Researcher: An arginine flanked by a tyrosine and a glutamate marks this site on the FF domain of Drosophila melanogaster Rho GTPase-activating protein 190.

The target sequence is YQESAKSRKELLDTRSEAVTRLIRNQITDYHVLWSQGSKMLSQYREWNEFLNIFGHEAGQKLFRRHMKK

The starting antibody Fv is VH: QVQLVQSGAEVKKPGSSVKVSCKASGGTINIYGTSWVRQAPGQGLEYLGYIYPYFGVANYNEKFKGRVTITADKSTSTAYMELSSLRSEDTAVYYCARGKDGFFITFYDMGVWGQGTMVTVSS VL: DVVMTQSPLSLPVTLGQPASISCRSSQSLVYSNGYAYFNWFQQRPGQSPRRLIYKASNRASGVPDRFSGSGSGTDFTLKISRVEAEDVGVYYCMQDFKQPDTFGQGTKLEIK

Modelled complex:
């Protein structure tokens, strides 16, 4: 079970990195609202899979991190 | 074990609308999105759009955005696709397809398909 | 839209021999995580399509191991190591990297 938890952490880190790159590549205007950004990102399977695995809040957290730059 | 059962064949006149249903059994439509794909006679596959029931949001192929409406009813595990302003070139078999979980870290779309619904548009 | 181009479009094959189908996308279907959002479907005569391969190389449940997928970036291949009579039908590649999902034109596999 602890090996399972470690695997999930590694998956989260890997997928978060990929989603962070997706957001960086697709959201170049830092004034984009979450509602607009999430619609743009929903075109991509990578984003939809991330939300399905880790939840809506995890995706929003990565989006907000990008927008704070 | 999941099966998708679609409504029966339809014959329609140009300018009318058609609504095709897709009922899931042995699973829940609430978790997985439902996609719609059509195939004109002797032709290839064409994607129409999808709905994710959790978000209640549909996404459409821009080619059809003005004419296609995709909805879902969670209580009956049924998805619907409505195509309006029908033309003769809309004659096709219409398929629903649902996502299926892969091994714990992935899932994929269109893993299970309905039997197809023939929609014929003729004068 | 991402354009998917299959070759060949018609594939006559001798029973028991290998077959290979290529598909090229107009843009990369792979992100930095290594996943390719690329799929193969089979449609037997008179039947609904069925998924053969997802994420470029993973066989769907119930698909015989004589089917394999490979490729990355923009170039992908479906191989059948030994064609059987039940493999007759049309094979479609599909990308689900970016909406709208798009299919190749199809490859009709026939027994000579």
């Amino acid at each position: 079970y602890q090996e399972s938890a470690k695997s999930r952490k590694e998956l989260l880190d890997t997928r978060s990195e990929a989603v962070t790159r997706l957001i960086r590549n697709q959201i170049t205007d830092y004034h984009v609202l979450w509602s607009q950004g999430s619609k743009m990102l929903s075109q991509y399977r990578e984003w939809n899979e991330f939300l399905n695995i880790f939840g809506h809040e995890a995706g929003q957290k990565l989006f907000r991190r990008h927008m704070k730059k | 074990q999941v099966q998708l059962v679609q409504s029966g064949a339809e014959v329609k006149k140009p300018g009318s609308s058609v609504k095709v249903s897709c009922k899931a059994s042995g699973g829940t439509i609430n978790i997985y999105g439902t996609s719609w794909v059509r195939q004109a006679p002797g032709q290839g596959l064409e994607y129409l759009g999808y709905i994710y029931p959790y978000f209640g949001v549909a996404n459409y192929n821009e080619k059809f955005k003005g004419r296609v409406t995709i909805t879902a009813d969670k209580s009956t595990s049924t998805a619907y696709m409505e195509l309006s302003s029908l033309r003769s070139e809309d004659t096709a078999v219409y398929y629903c397809a649902r996502g299926k979980d892969g091994f714990f870290i992935t899932f994929y779309d269109m893993g299970v398909w309905g039997q197809g619904t023939m929609v014929t548009v003729s004068s | 839209d991402v354009v998917m181009t299959q070759s060949p479009l018609s594939l006559p094959v001798t029973l028991g021999q290998p077959a290979s189908i290529s598909c090229r996308s107009s843009q990369s279907l792979v992100y930095s995580n290594g996943y390719a959002y690329f799929n193969w479907f089979q449609q037997r005569p008179g039947q609904s399509p069925r998924r053969l391969i997802y994420k470029a190389s993973n066989r769907a449940s119930g698909v015989p191991d004589r089917f394999s997928g490979s490729g990355s970036g923009t170039d992908f291949t479906l191989k059948i190591s030994r064609v059987e009579a039940e493999d007759v039908g049309v094979y479609y590649c599909m990308q689900d990297f970016k909406q709208p999902d798009t299919f190749g034109q199809g490859t009709k596999l026939e027994i000579k």

Numbering runs sequentially along each chain, not by an antibody scheme. How do the two meet?

Modeller: All structures and binding changes here are computed, not measured. Target Arg45 forms salt bridges with light-chain Asp96 and Asp101, while target Glu46 accepts hydrogen bonds from light-chain Asn33 and Tyr37. Light-chain Phe97 and Gln99 pair backbone to backbone with target Arg45 and Gln43. The heavy chain covers target Asn48, Glu49, Leu51 and His56. This design is our initial reference.

Researcher: What comes of heavy-chain isoleucine 105 to phenylalanine with threonine 106 to arginine?

Modeller: Computed binding is about level, so the reference stays. Neither original residue has a steady partner, whereas the phenylalanine reaches target Leu11 and the arginine meets target Asn52 and Ile53. The pose shifts and sheds other contacts, perhaps cancelling those gains.

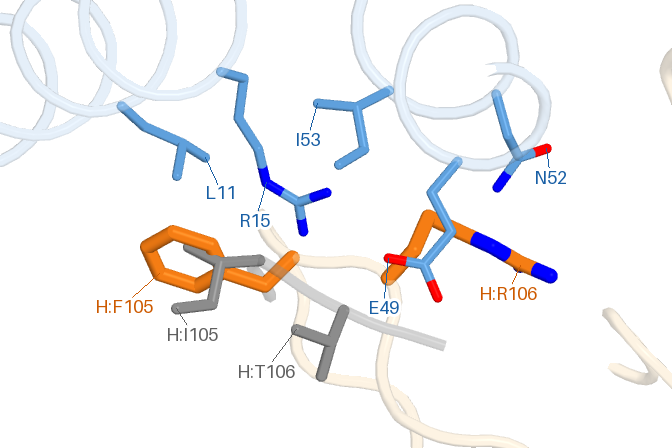
Heavy-chain Phe105 and Arg106 with target Leu11, Asn52 and Ile53, old side chains in gray, new in orange and target in blue. In every panel, a dashed line is a polar contact in that particular model; the text counts only contacts that most of the models share.

Researcher: And light-chain lysine 98 to arginine with glutamine 99 to leucine?

Modeller: Predicted binding hardly changes. The original side chains rest on target Tyr44 and Gln43, but the candidate's placement is too uncertain to say what their replacements touch.

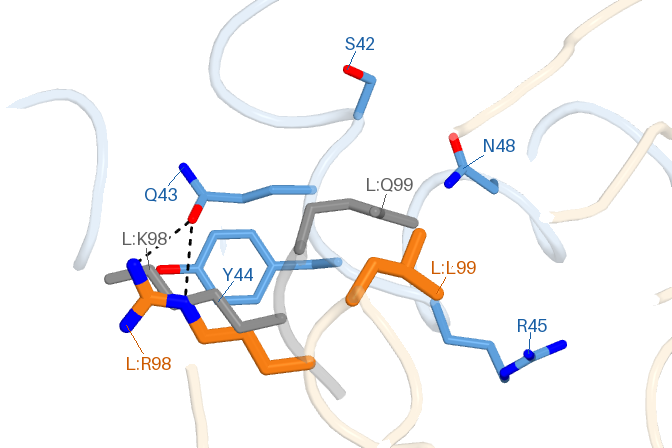
Light-chain substitutions Arg98 and Leu99 with target Gln43 and Tyr44.

Researcher: What about light-chain phenylalanine 97 to threonine, again with glutamine 99 to leucine?

Modeller: It roughly matches the reference in silico. The ring that lies against target Tyr44 is gone, but without a reliable pose I cannot tell whether anything compensates.

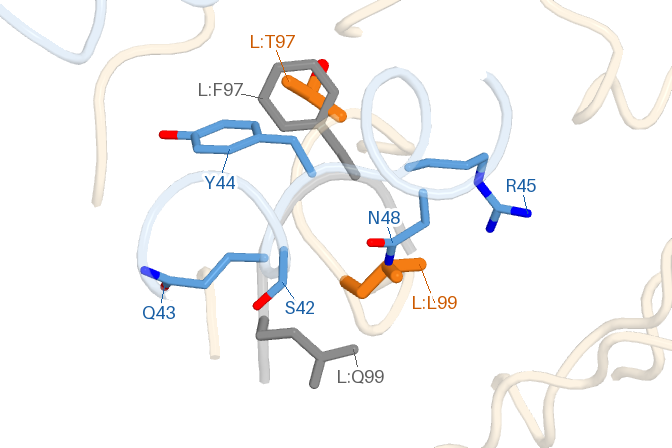
Light-chain substitutions Thr97 and Leu99 with target Gln43, Tyr44 and Arg45.

Researcher: How about light-chain serine 32 to tryptophan and lysine 98 to serine?

Modeller: Computed binding goes down. The original residues contact target Arg21 and Tyr44, respectively. Tryptophan may be too bulky there, though the new contacts are uncertain and either substitution could be responsible.

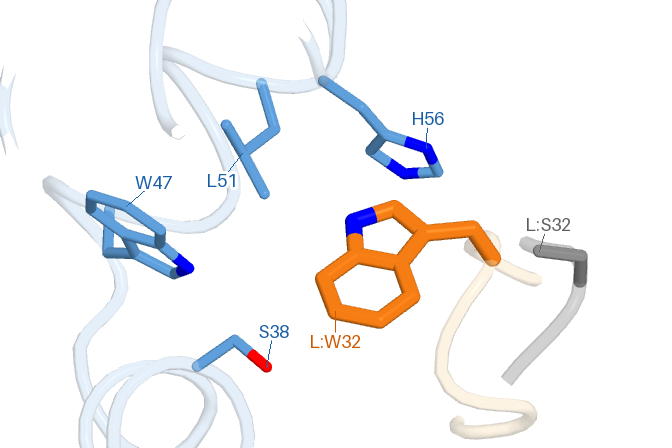
Light-chain Trp32 with target Trp47 and Leu51, the old binder laid onto the new pose.

Researcher: Heavy-chain phenylalanine 107 to glutamate, with light-chain tyrosine 31 to phenylalanine?

Modeller: Predicted binding stays about the same. In the reference, the phenylalanine touches target Glu49, and the tyrosine target Leu22 and Glu46. An acid near Glu49 might be repelled, but no dependable structure explains why the pair is tolerated.

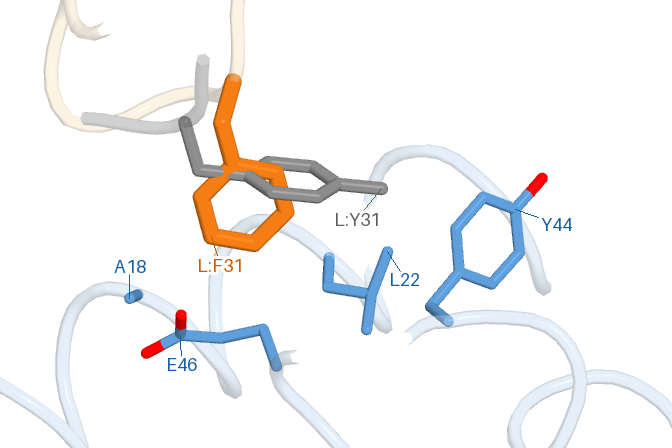
The light-chain Phe31 substitution with target Leu22 and Glu46.

Researcher: What follows from light-chain tyrosine 37 to aspartate and lysine 98 to histidine?

Modeller: The candidate underperforms in silico. The tyrosine lies against target Arg45 and hydrogen-bonds to target Glu46, while the lysine meets target Tyr44. A short acid probably cannot fill the tyrosine's role, although the new arrangement is unresolved.

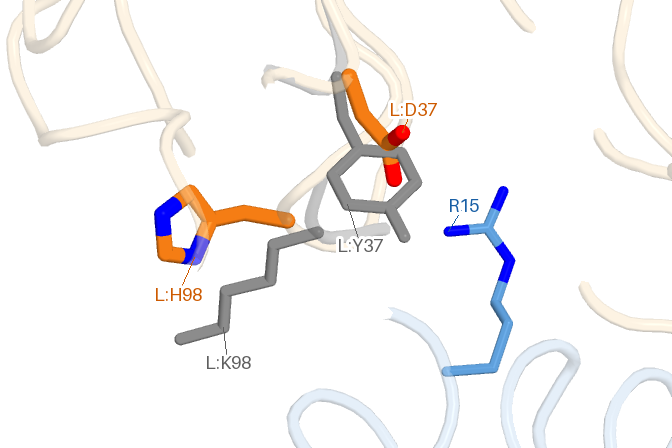
Light-chain Asp37 and His98 with target Arg15, the old binder overlaid on the new pose.

Researcher: And light-chain tyrosine 31 to serine with asparagine 33 to aspartate?

Modeller: Computed binding goes up sharply, and this becomes the reference. The tyrosine leans on target Leu22 and Glu46; serine instead hydrogen-bonds to Glu46. Neighbouring light-chain Ser32 gains contact with target Leu22 and a backbone hydrogen bond to Glu46, suggesting that a smaller residue lets the loop settle closer.

The aspartate gives up asparagine's contact with target Ala18 and hydrogen bond to Glu46, and puts a like charge beside that glutamate. Light-chain Tyr37 also loses its hydrogen bond. These look like costs, but the two substitutions' effects cannot be separated.

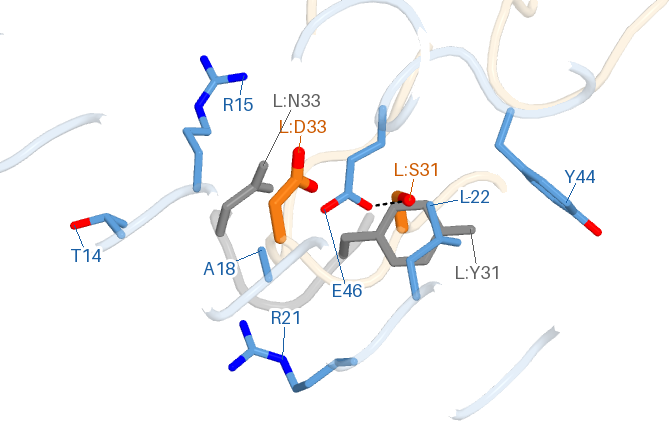
Light-chain substitutions Ser31 and Asp33 with target Ala18, Leu22 and Glu46.

Researcher: What about heavy-chain isoleucine 31 to leucine and phenylalanine 55 to leucine?

Modeller: The candidate is on a par with the new reference in silico. Either residue at 31 only grazes target Asn52. Leucine at 55 loses target Gly55 but keeps Leu51 and His56, so a smaller hydrophobic group may suffice.

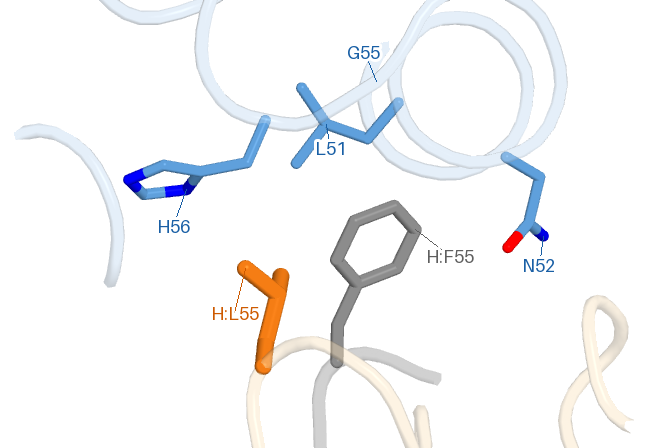
The heavy-chain Leu55 substitution with target Leu51, Gly55 and His56.

Researcher: Light-chain serine 32 to methionine, with glutamine 99 to histidine?

Modeller: They are predicted to weaken binding greatly. Both positions keep their backbone hydrogen bonds, and methionine adds contacts with target Ala18 and Asn25. However, the pose moves and heavy-chain contacts with target Asn48 and Glu49 are lost, possibly to accommodate the longer side chain.

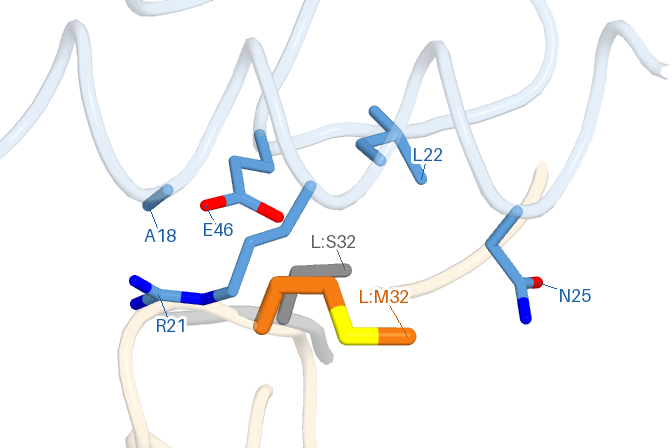
The light-chain Met32 substitution with target Ala18, Arg21 and Asn25.

Researcher: How does heavy-chain phenylalanine 104 to glycine fare with light-chain glutamine 99 to leucine?

Modeller: Computed binding holds roughly steady, despite a shifted pose. Glycine loses the ring's contacts with target Arg8 and Ile53. Leucine preserves the packing and backbone hydrogen bond with target Gln43, a bond that needs no glutamine side chain.

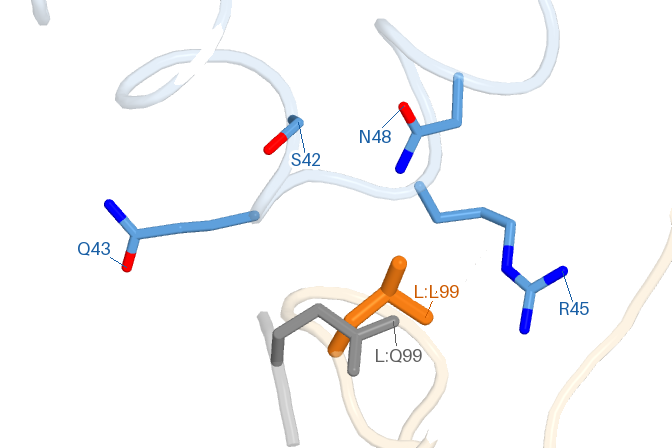
The light-chain Leu99 substitution with target Ser42 and Gln43.

Researcher: And heavy-chain isoleucine 105 to methionine with light-chain lysine 98 to leucine?

Modeller: This pair underperforms in silico. Methionine turns a glancing contact with target Leu11 into packing and adds a backbone hydrogen bond to target Arg15, while leucine keeps lysine's partners, target Gln43 and Tyr44. The cost may lie elsewhere, since light-chain Ser32 loses its backbone bond to target Glu46.

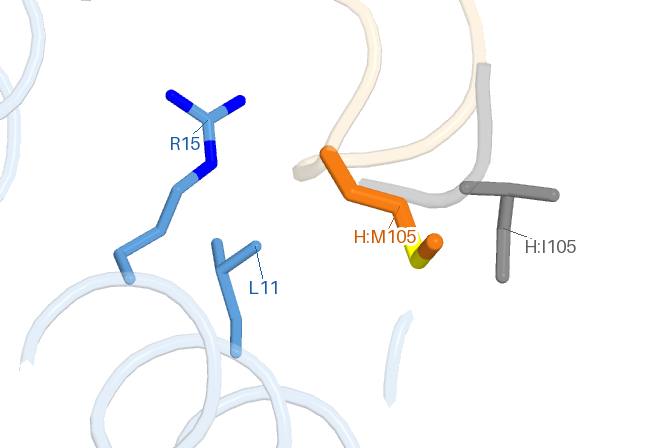
Heavy-chain Met105 with target Leu11 and Arg15, the old binder superposed on the new pose.

Researcher: Heavy-chain phenylalanine 104 to lysine, plus light-chain phenylalanine 97 to threonine?

Modeller: Computed binding goes down steeply. One lost ring contacts target Arg8 and Ile53, the other target Tyr44, and no trustworthy pose emerges. Earlier candidates tolerate losing each ring, so the lysine, the combination or the changed reference may matter.

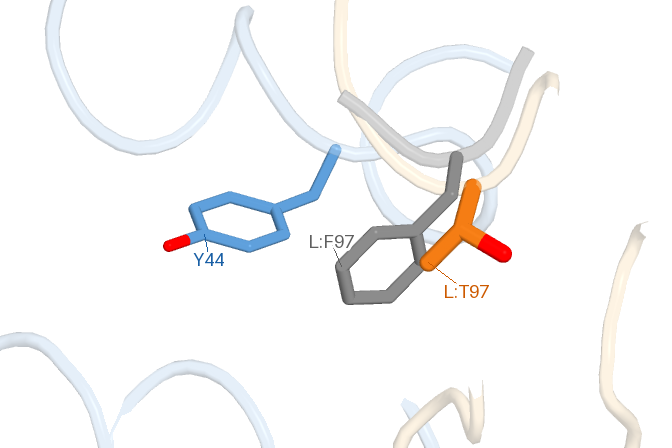
The light-chain Thr97 substitution with target Tyr44.

Researcher: What of heavy-chain phenylalanine 103 to valine and light-chain phenylalanine 97 to methionine?

Modeller: There is little change in predicted binding. Position 103 has no stable target contact before or after. Methionine loses the packing against target Tyr44 but retains the backbone bond to target Arg45.

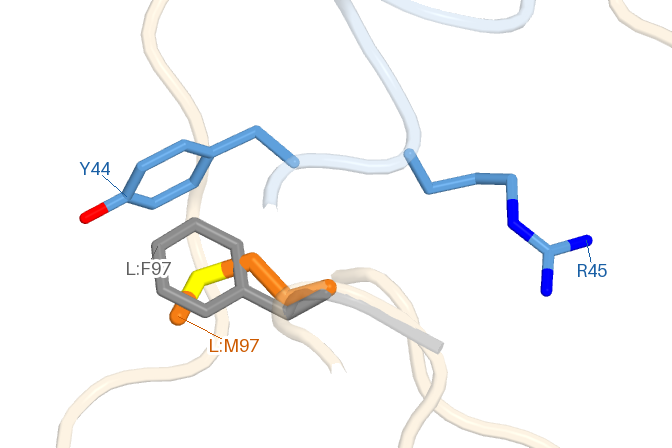
The light-chain Met97 substitution with target Tyr44 and Arg45.

Researcher: And light-chain phenylalanine 97 to leucine with glutamine 99 to leucine?

Modeller: That is predicted to weaken binding. Both backbone bonds survive, but position 97 lets go of target Tyr44. The antibody also shifts, breaking a salt bridge between heavy-chain Asp109 and target Arg45, which may contribute.

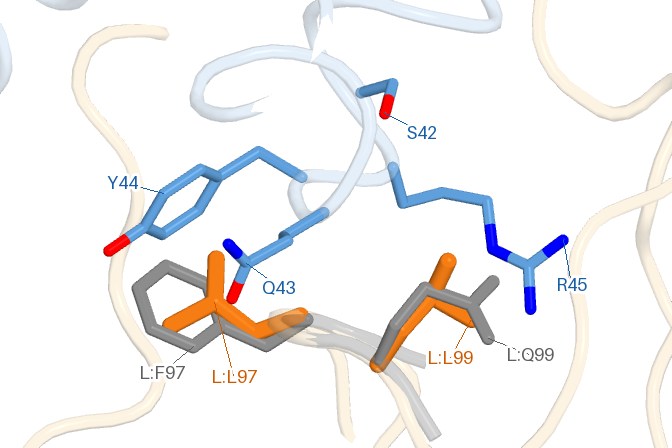
Light-chain substitutions Leu97 and Leu99 with target Gln43, Tyr44 and Arg45.

Researcher: How about light-chain lysine 98 to tyrosine and aspartate 101 to phenylalanine?

Modeller: The candidate underperforms by a wide margin in silico. The lysine contacts target Gln43 and Tyr44, and the aspartate pairs with target Arg45. Removing that charge partner is a plausible cause, though the new contacts cannot be assigned.

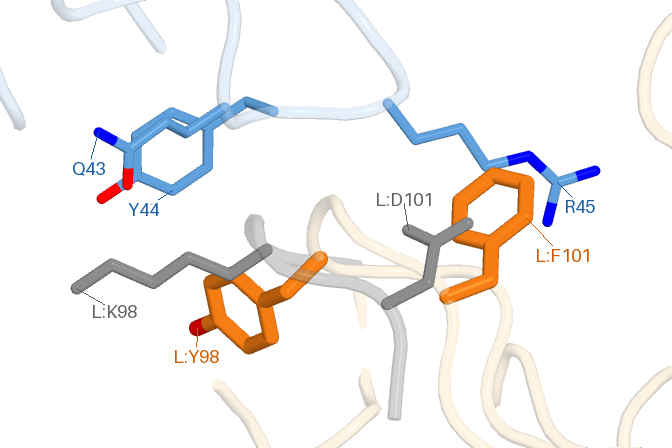
Light-chain substitutions Tyr98 and Phe101 with target Tyr44 and Arg45.

Researcher: Heavy-chain tyrosine 50 to methionine, with phenylalanine 55 to tyrosine?

Modeller: Computed binding goes up slightly, and both substitutions join the reference. Methionine forfeits a hydrogen bond to target Asn48 and only brushes target Arg45. The new tyrosine keeps target Leu51, Gly55 and His56, adds Asn52, and hydrogen-bonds to the Gly55 backbone, which may outweigh that loss.

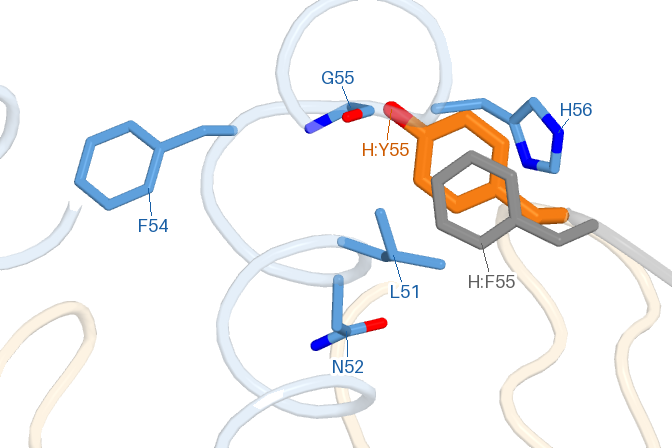
The heavy-chain Tyr55 substitution with target Leu51, Gly55 and His56.

Researcher: What about heavy-chain phenylalanine 103 to glycine and light-chain phenylalanine 97 to leucine?

Modeller: Predicted binding falls. Glycine drops the contact that position 103 now makes with target Tyr1, and leucine keeps its backbone bond but loses target Tyr44. Methionine loses Tyr44 too without evident penalty, so leucine's branched shape or glycine's flexibility might matter more.

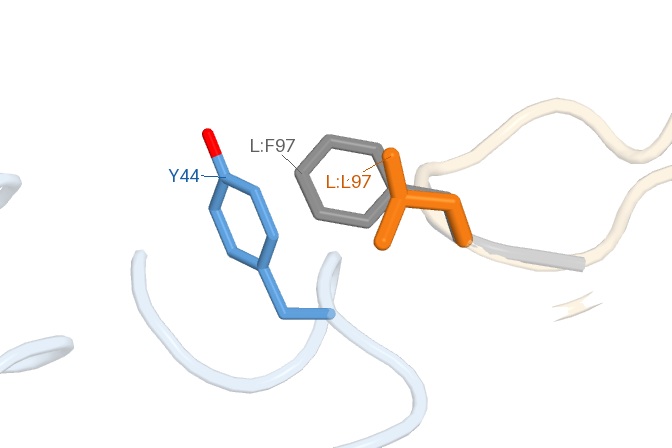
The light-chain Leu97 substitution with target Tyr44.

Researcher: And heavy-chain phenylalanine 107 to leucine with light-chain serine 32 to threonine?

Modeller: This candidate slightly outperforms the reference in silico and replaces it. Position 107 moves from target Glu49 to Asn52 and Ile53, arguably better company for a hydrophobic group. Threonine keeps serine's hydrogen bonds, including those to target Glu46 and the Ala18 backbone, and adds packing against Ala18. Light-chain Asp96 regains its salt bridge with target Arg45.

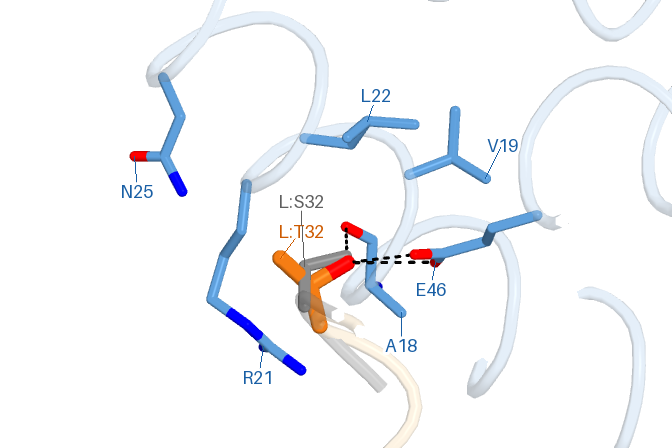
The light-chain Thr32 substitution with target Ala18, Leu22 and Glu46.

Researcher: What comes of heavy-chain tyrosine 55 to serine with light-chain threonine 32 to valine?

Modeller: They are predicted to weaken binding substantially. Serine keeps target Leu51 but trades ring packing on target His56 for backbone hydrogen bonds. Valine resembles threonine without the hydroxyl, and that position's hydrogen bonds to target Ala18, Arg21 and Glu46 disappear. The pose shifts, parting heavy-chain Asp109 from target Arg45. The missing hydroxyl is a likely contributor, though not isolated.

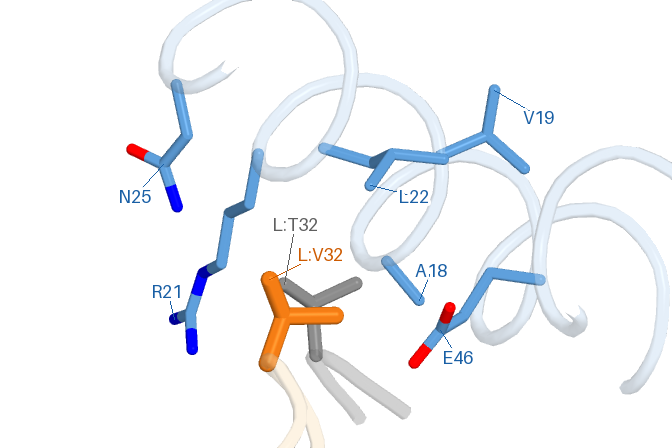
The light-chain Val32 substitution with target Ala18, Arg21 and Glu46.

Researcher: Which design is best overall?

Modeller: The one carrying heavy-chain Met50, Tyr55 and Leu107 with light-chain Ser31, Thr32 and Asp33. It far outperforms the start in silico, with moderate confidence in its modelled interface.

Its sequence is VH: QVQLVQSGAEVKKPGSSVKVSCKASGGTINIYGTSWVRQAPGQGLEYLGMIYPYYGVANYNEKFKGRVTITADKSTSTAYMELSSLRSEDTAVYYCARGKDGFFITLYDMGVWGQGTMVTVSS VL: DVVMTQSPLSLPVTLGQPASISCRSSQSLVSTDGYAYFNWFQQRPGQSPRRLIYKASNRASGVPDRFSGSGSGTDFTLKISRVEAEDVGVYYCMQDFKQPDTFGQGTKLEIK

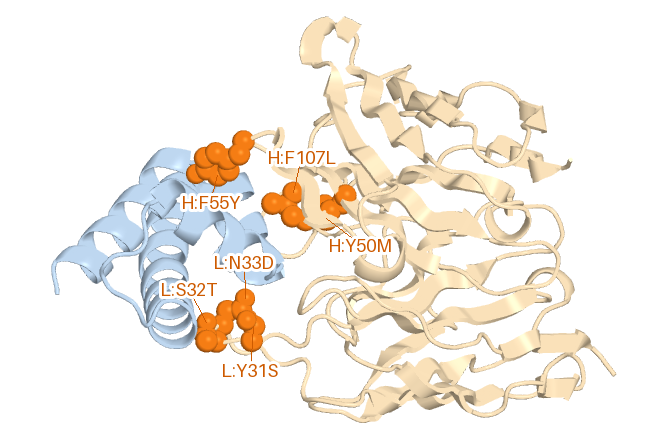
The final complex, target pale blue and binder pale orange, with side chains that differ from the start as orange spheres.

Researcher: What does this target want from a binder?

Modeller: The predictions favor acids around target Arg45, supplied by light-chain Asp96 and Asp101 and heavy-chain Asp109. At target Glu46 they favor small hydroxyl side chains at light-chain 31 and 32, accompanied by Asp33 and the ring of Tyr37. Light-chain 97 and 99 supply backbone pairing, with phenylalanine or methionine acceptable at 97. On the heavy chain, a ring or leucine at 55 suits target Leu51 and His56, and leucine at 107 suits target Ile53.

They argue against bulk or a missing hydroxyl at light-chain 32, leucine at light-chain 97, and removing light-chain Tyr37 or Asp101. Because the substitutions come in pairs, each preference is an inference. Extra peripheral contacts appear to count for little when the network around target Arg45 and Glu46 is disturbed.